A site that mixes exposed hydrophobic side chains with lysines poses a problem of balance: a binder has to bury the nonpolar surface without stranding the charges beside it. The ClpS-like protein studied here, from Opisthokonta, presented such a site, mostly on helices, to a 74-residue helical minibinder. All structures and effects below were computed, with each effect resting on a model's rating of the interface rather than on a measurement.

Target sequence: MATAAETSQSSTPVAPPPGPLPTPDAKIRRIVDDISGLSLLQAADLVTLLKSRLNIQEIAMPVASAGSAPAAAAAPADDAPAAEEKPKEKTMFNVQLVKFDPTQKPKIIKEVKVLNPTMSLIEAKKFVESAPKTLKENVTKEEAEKLKKLLEDLGATIALD

Starting binder: SNDEDVAETKNLMRRLARRAKNPEHRLIYLIFYEIIKVYKRWKRKGLVSEKEADEFIDLLLPMLDIVDILQKQN

The predicted pose of the binder on its target:
């Protein structure tokens, strides 16, 4: 009774890819099982390697037309109501995130989430990636400048209007 | 909270995996889903320090970056 290694019964001398039946579910299941055995550090390494490989595969595909996509545009426009109150000097400012340093993106996302606690991590990430976009509306000049300094220290470019 | 962000991201990966038509994309979404499930299991068992929890939150952002890349390739 041969206790030959399984490879010899597969009749494939060098195994990769083994090419047994084309069973994506079996391949996926094996990968999932391997992932379940990884440590947290190994999982982080896996994600990093995947990101690097996929960035290299960014081929002739359309570049991110990110700036245009969100067509939800619809900016409601004329809600500027009757702010007939007092157009004196500008006492309220809008804080706009214009752009950001990509190497600092995670920190900027976390800060946006802190500033908007109802926003989830996923929403904050999408918000930052949709720059330029208004971060806060109707804040005082002092608060607007404080937010501007905080975010510029993190590598974002902020406009007040 | 961190726990809500982890749960939301896990559910997103599950939905993406169910809807993905490209099998390589589906595999990547399933990988992320399983990593998050393993993390939640360890945290429930008390095996995750506060520092490790913060590091895992930082890991969710690259996962989401990869999702964005894959969705643009669809």
């Amino acid at each position: 009774m041969a206790t030959a290694a399984e490879t010899s019964q597969s009749s494939t001398p060098v195994a990769p890819p083994p090419g047994p039946l084309p069973t994506p579910d079996a391949k996926i299941r094996r990968i999932v099982d391997d992932i379940s055995g990884l440590s947290l550090l190994q999982a982080a390494d896996l994600v990093t390697l995947l990101k690097s490989r996929l960035n290299i595969q960014e081929i002739a595909m359309p570049v991110a037309s990110a700036g245009s996509a969100p067509a939800a545009a619809a900016a409601p426009a004329d809600d500027a109501p009757a702010a007939e109150e007092k157009p004196k000097e500008k006492t309220m400012f809008n804080v706009q995130l214009v752009k950001f340093d990509p190497t600092q993106k995670p920190k900027i996302i976390k800060e946006v989430k802190v500033l908007n606690p109802t926003m989830s991590l996923i929403e904050a990430k999408k918000f930052v990636e949709s720059a330029p976009k208004t971060l806060k509306e109707n804040v005082t000049k002092e608060e607007a400048e404080k937010l501007k300094k905080l975010l510029e220290d993190l590598g974002a470019t902020i406009a007040l209007d | 909270s961190n726990d809500e962000d982890v749960a939301e991201t896990k559910n997103l990966m599950r939905r993406l995996a169910r809807r993905a038509k490209n099998p390589e994309h589906r595999l990547i979404y399933l990988i992320f889903y399983e990593i998050i499930k393993v993390y939640k299991r360890w945290k429930r068992k008390g095996l995750v320090s506060e520092k490790e929890a913060d590091e895992f939150i930082d890991l969710l952002l690259p996962m989401l970056d990869i999702v964005d890349i894959l969705q643009k390739q669809n």

Each step edited the reference, the best design up to that point, beginning with the starting binder. Edited residues always belonged to the binder, and their contact partners to the target.

Step 1 combined Glu8 to Gln, Val38 to Leu and Trp42 to Lys. Glu8 had hydrogen-bonded to Ser120 and touched Ile122, Val38 had met Ser36, and Trp42 had covered Ser39 and Leu40. The set was predicted to be neutral and was not kept. Gln8 preserved its contacts, while the new leucine and lysine both reached the target's Leu38 and Leu40, perhaps replacing what the ring had supplied.

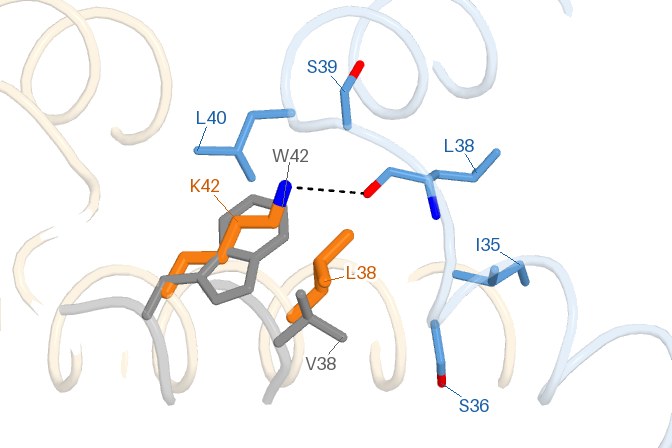
Val38 to Leu and Trp42 to Lys near target Ser36, Leu38 and Leu40, with old side chains gray, new ones orange and target residues blue. Here and below, any dashes link polar atoms that lie close in one sampled model; only those that persist from model to model count as bonds in the text.

In step 2, Leu27 to Val accompanied Asp65 to Gln. Leu27 had rested against the target's Ile28 and Ile31, and Asp65 had formed salt bridges with Lys51, Lys105 and Lys125. The pair was predicted to impair binding and was dropped. Val27 reached only Ile28, and Gln65 made just a hydrogen bond to Lys51. Both the shorter reach and the lost charge pairing may have contributed.

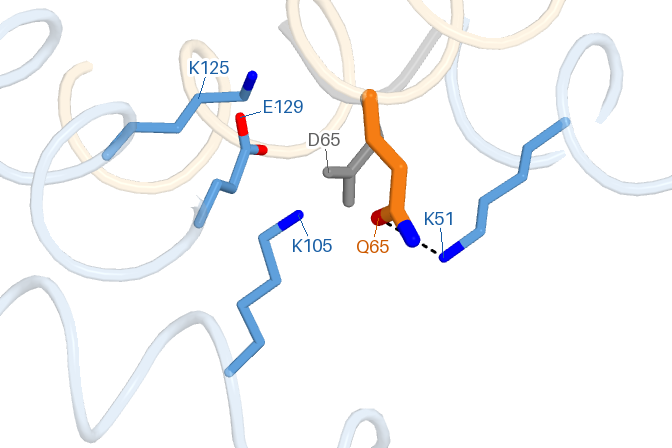
Asp65 to Gln among target Lys51, Lys105, Lys125 and Glu129.

Step 3 paired Leu27 to Phe, again beside the target's Ile28 and Ile31, with Leu64 to Ile, where leucine had touched Ile122 and Lys125. This was predicted to diminish binding, so the reference stood. Both replacements kept the same partners, leaving the result unexplained by contacts.

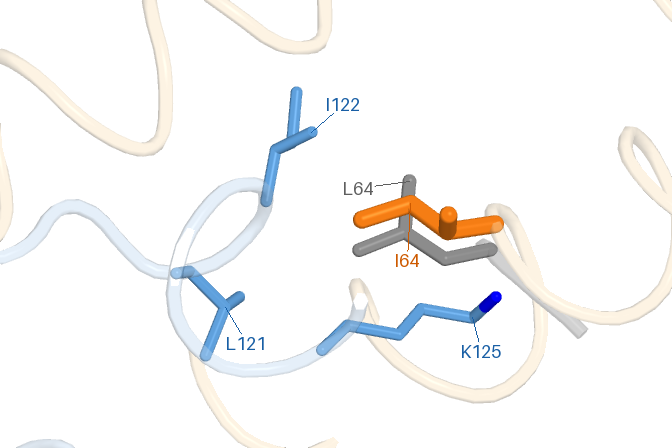
Leu64 to Ile beside target Ile122 and Lys125.

Step 4 introduced Glu8 to His, Leu61 to Asp and Leu70 to Ile. Glu8 had engaged Ser120 and Ile122, Leu61 had nestled among Pro106, Ile109 and Leu121, and Leu70 had touched Leu54. The combination was predicted to be strongly deleterious and was discarded. No reliable bound arrangement emerged. Placing a carboxylate in Leu61's nonpolar pocket was a plausible cause, though not an isolated one.

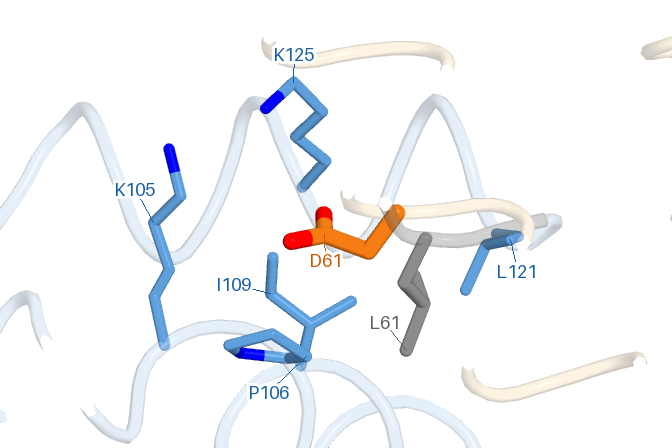
Leu61 to Asp near target Pro106, Ile109 and Leu121.

Step 5 made Leu59 to Ile, Leu60 to Val and Ile69 to Arg. The old residues had respectively met Ala44 and Val47, touched Leu121, and grazed Asn55. Binding was predicted to stay about the same, and the reference remained. Ile59 and Val60 retained their partners, suggesting room for varied aliphatic shapes, while Arg69 found no lasting contact.

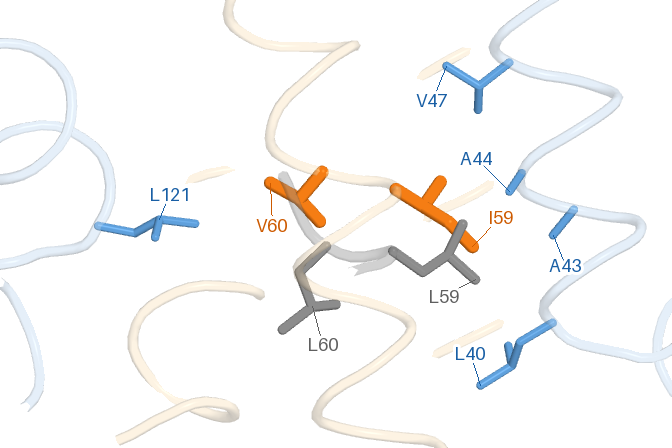
Leu59 to Ile and Leu60 to Val by target Ala44, Val47 and Leu121.

Leu30 to Met and Leu61 to Ile formed step 6. Leu30 had only brushed the target's Ile28, whereas Leu61 had occupied the pocket by Pro106. The edits were predicted to be neutral and were set aside. Met30 had no consistent partner, but Ile61 still met Pro106, Ile109 and Leu121, so an equally large hydrophobe apparently sufficed.

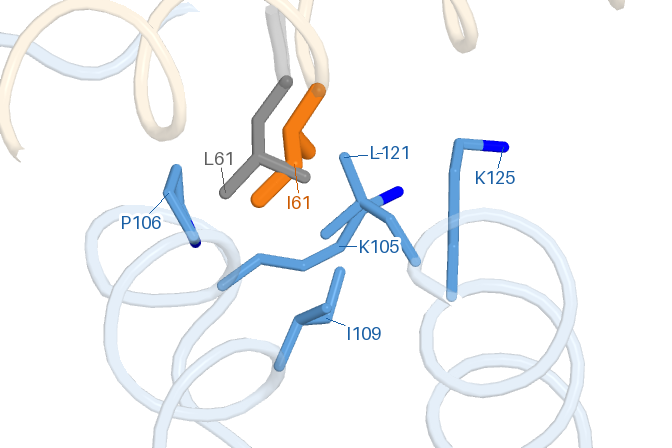
Leu61 to Ile against target Pro106, Ile109 and Leu121.

Step 7 tried Ile57 to Val, at a faint contact with Leu121, and Asp58 to Asn, at a salt bridge with Lys110. Little change in binding was predicted, and neither edit was retained. Val57 settled against Leu121, and Asn58 hydrogen-bonded to Lys110 and lay against it, suggesting that this position did not require a charge.

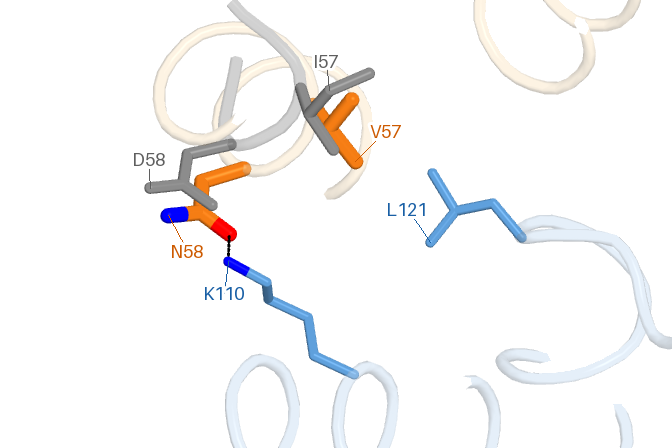
Asp58 to Asn and Ile57 to Val beside target Lys110 and Leu121.

Step 8 joined Val38 to Leu, Asp58 to Tyr and Pro62 to Ala. Val38 had touched Ser36, Asp58 had paired with Lys110, and Pro62 had skimmed Val47. Together they were predicted to boost binding, and this design became the reference. The new leucine added the target's Leu38, Tyr58 spread across Pro106, Lys107 and Lys110, and the binder's Asp54 took up the salt bridge to Lys110. An aromatic ring can cover proline and the methylenes of lysine, and Ala62, still barely in contact, may have steadied its helix. The credit could not be divided.

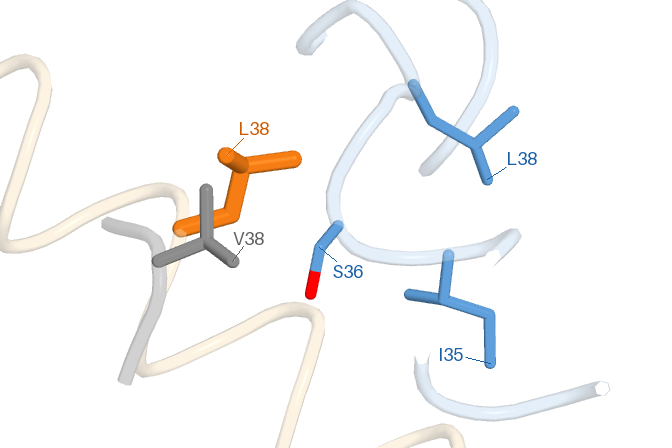
Val38 to Leu near target Ile35, Ser36 and Leu38.

Step 9 applied Leu59 to Val, opposite Ala44 and Val47, and Leu60 to Met, opposite Leu121. These were predicted to be neutral and were not adopted. Both kept their partners, again suggesting that nonpolar character mattered more here than exact shape.

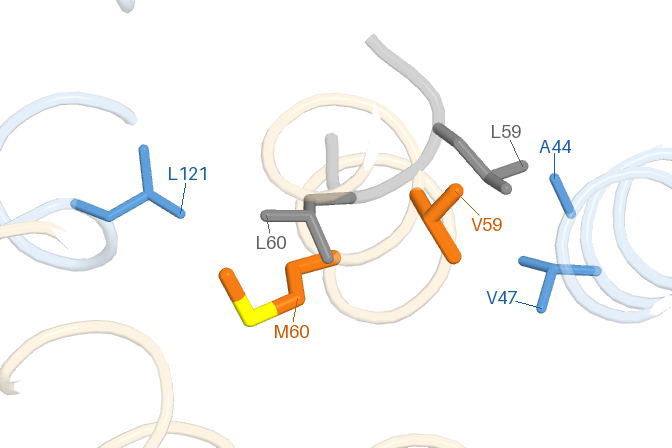
Leu59 to Val and Leu60 to Met by target Ala44, Val47 and Leu121.

In step 10, Ile35 to Gln came with Ala62 to Ser. The binder's Ile35 had pressed against Ala43, and Ala62 had grazed Val47. Predicted binding hardly moved, and the reference held. Both polar replacements made only glancing contacts, while the binder's Leu59 picked up Ala43, possibly compensating.

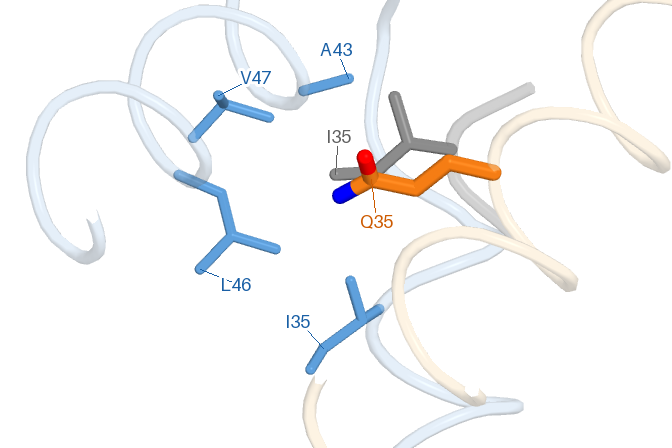
Ile35 to Gln near target Ala43, Leu46 and Val47.

Step 11 comprised Ile31 to Met, Trp42 to Leu and Ile69 to Trp. The binder's Ile31 had met the target's Ile31, Ile35 and Leu46, Trp42 had covered the Leu38 to Leu40 stretch, and Ile69 had brushed Leu54 and Asn55. The trio was predicted to be neutral and went no further. Met31 lost the target's Ile31 and Leu42 kept only Leu40, but Trp69 lay on Leu54 and Ile56, so gains may have offset losses.

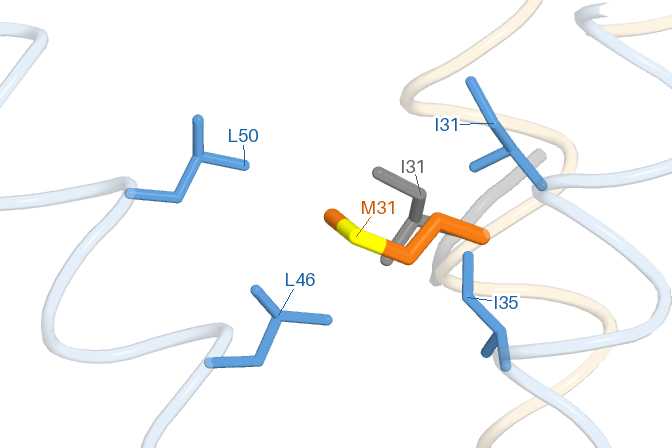
Ile31 to Met among target Ile31, Ile35 and Leu46.

Step 12 made Asp5 to Glu and Leu27 to Glu. Asp5 had formed a salt bridge with Lys113 and a hydrogen bond to the Leu121 backbone, and Leu27 had touched the target's Ile31. The pair was predicted to be deleterious and was dropped. Glu5 kept the salt bridge but lost the hydrogen bond. Glu27 paired with the target's Lys27, yet also put a charge against its Ile28 and Ile31, which may have been costly.

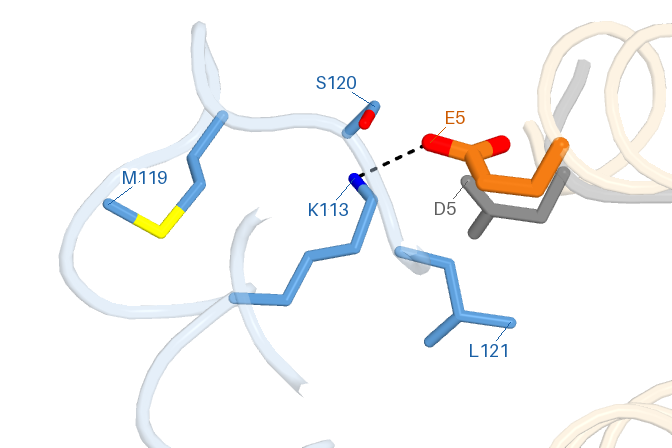
Asp5 to Glu beside target Lys113 and Leu121.

Step 13 grouped Asp5 to Glu, again at Lys113 and Leu121, with Leu38 to Met and Phe56 to Trp. The binder's Leu38 had touched the target's Ser36 and Leu38, and Phe56 had met Leu40. This was predicted to impair binding, leaving the reference in place. Glu5 kept both polar interactions this time, Met38 shifted toward the target's Ile35, and Trp56 stayed on Leu40. The binder's Asp65 lost its salt bridge with Lys51, but no single cause stood out.

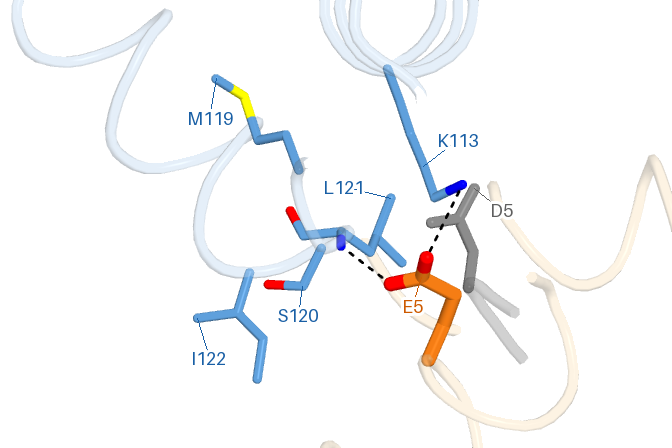
Asp5 to Glu near target Lys113, Ser120 and Leu121.

Step 14 combined Trp42 to Lys with Ile57 to Thr. Trp42 had covered the target's Leu38, Ser39 and Leu40, and Ile57 had touched Lys110 and Leu121. The edits were predicted to improve binding and entered the reference. Lys42 kept only Leu40, which the binder's Tyr39 now also met, and Thr57 retained its partners. Polar side chains may have suited these interface edges, although Lys42 had also appeared in neutral step 1 and the contacts offered no clear explanation.

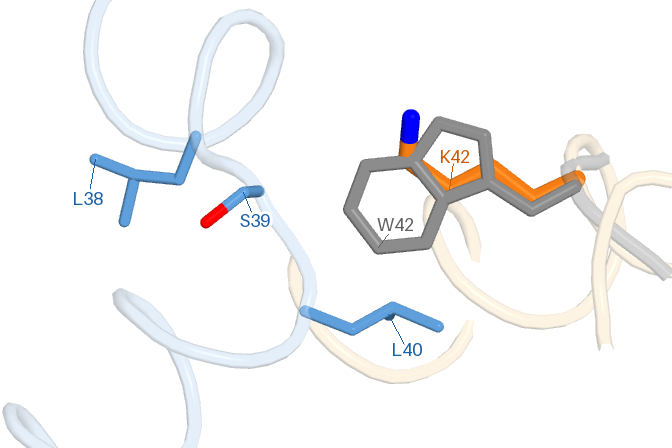
Trp42 to Lys beside target Leu38, Ser39 and Leu40.

Step 15 brought Leu61 to Ala, Asp65 to Glu and Ile66 to Leu. Leu61 had contacted Pro106, Ile109, Leu121 and Lys125, Asp65 had bridged Lys51, Lys105 and Lys125, and Ile66 had met Leu50, Lys51 and Leu54. The set was predicted to diminish binding sharply and was discarded. Ala61 reached only Pro106, Glu65 paired only with Lys105, and Leu66 touched only Lys51. Emptying the pocket while thinning the charge network probably accounted for the loss.

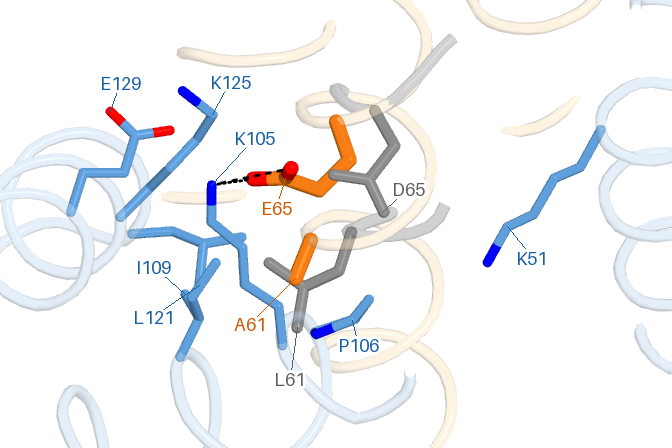
Asp65 to Glu and Leu61 to Ala near target Lys51, Lys105, Pro106, Ile109, Leu121 and Lys125.

Step 16 paired Leu30 to Ile with Phe32 to Leu. Leu30 had brushed the target's Ile28, and Phe32 had rested on Val47 and Leu50. This was predicted to be beneficial and became the reference. Ile30 sat more firmly on Ile28, Leu32 only grazed its partners, and the binder's Ile35 gained Leu46. The smaller leucine may have let neighbouring side chains settle closer.

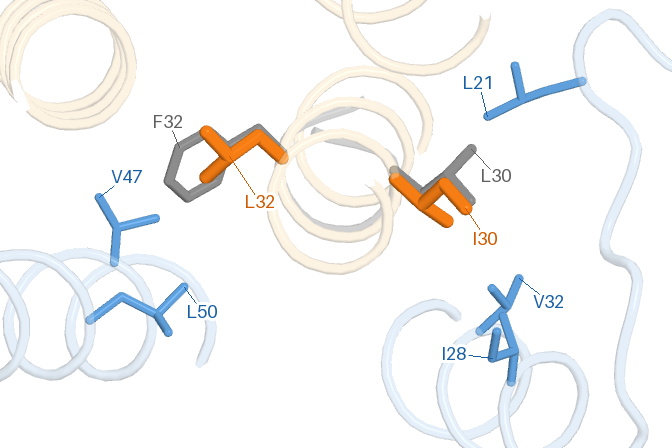
Phe32 to Leu and Leu30 to Ile near target Ile28, Val47 and Leu50.

That design was the best overall, carrying the edits of steps 8, 14 and 16, and was predicted to improve binding greatly over the start.

Final binder: SNDEDVAETKNLMRRLARRAKNPEHRLIYIILYEIIKLYKRKKRKGLVSEKEADEFTYLLLAMLDIVDILQKQN

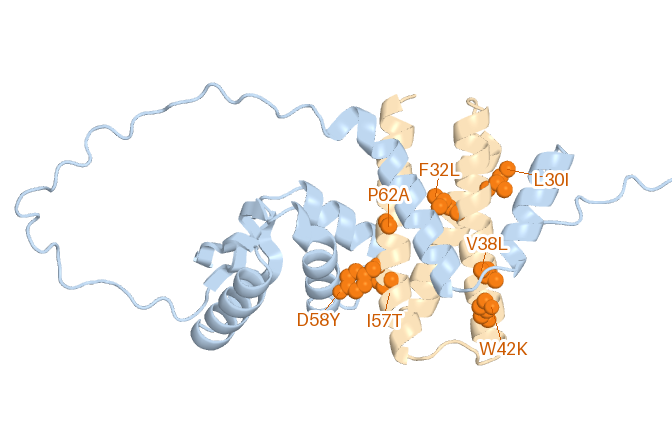
The whole final complex, with the target pale blue, the binder pale orange and side chains that differ from the start as orange spheres.

The predictions favored a leucine-sized hydrophobe at binder position 61, against the target's Pro106, Ile109 and Leu121, and aspartate at 65, among its Lys51, Lys105 and Lys125. On the binder, Asp5, Leu27, Leu64 and Ile66 also appeared worth keeping, while positions 59 and 60 accepted varied nonpolar side chains. The favored combinations supplied tyrosine at 58, alanine at 62, aliphatic residues at 30, 32 and 38, and polar ones at 42 and 57. Since edits always came in groups, each preference remained an inference. The predictions argued against a small or charged residue at 61, glutamine or glutamate at 65, glutamate at 5, and valine, phenylalanine or glutamate at 27.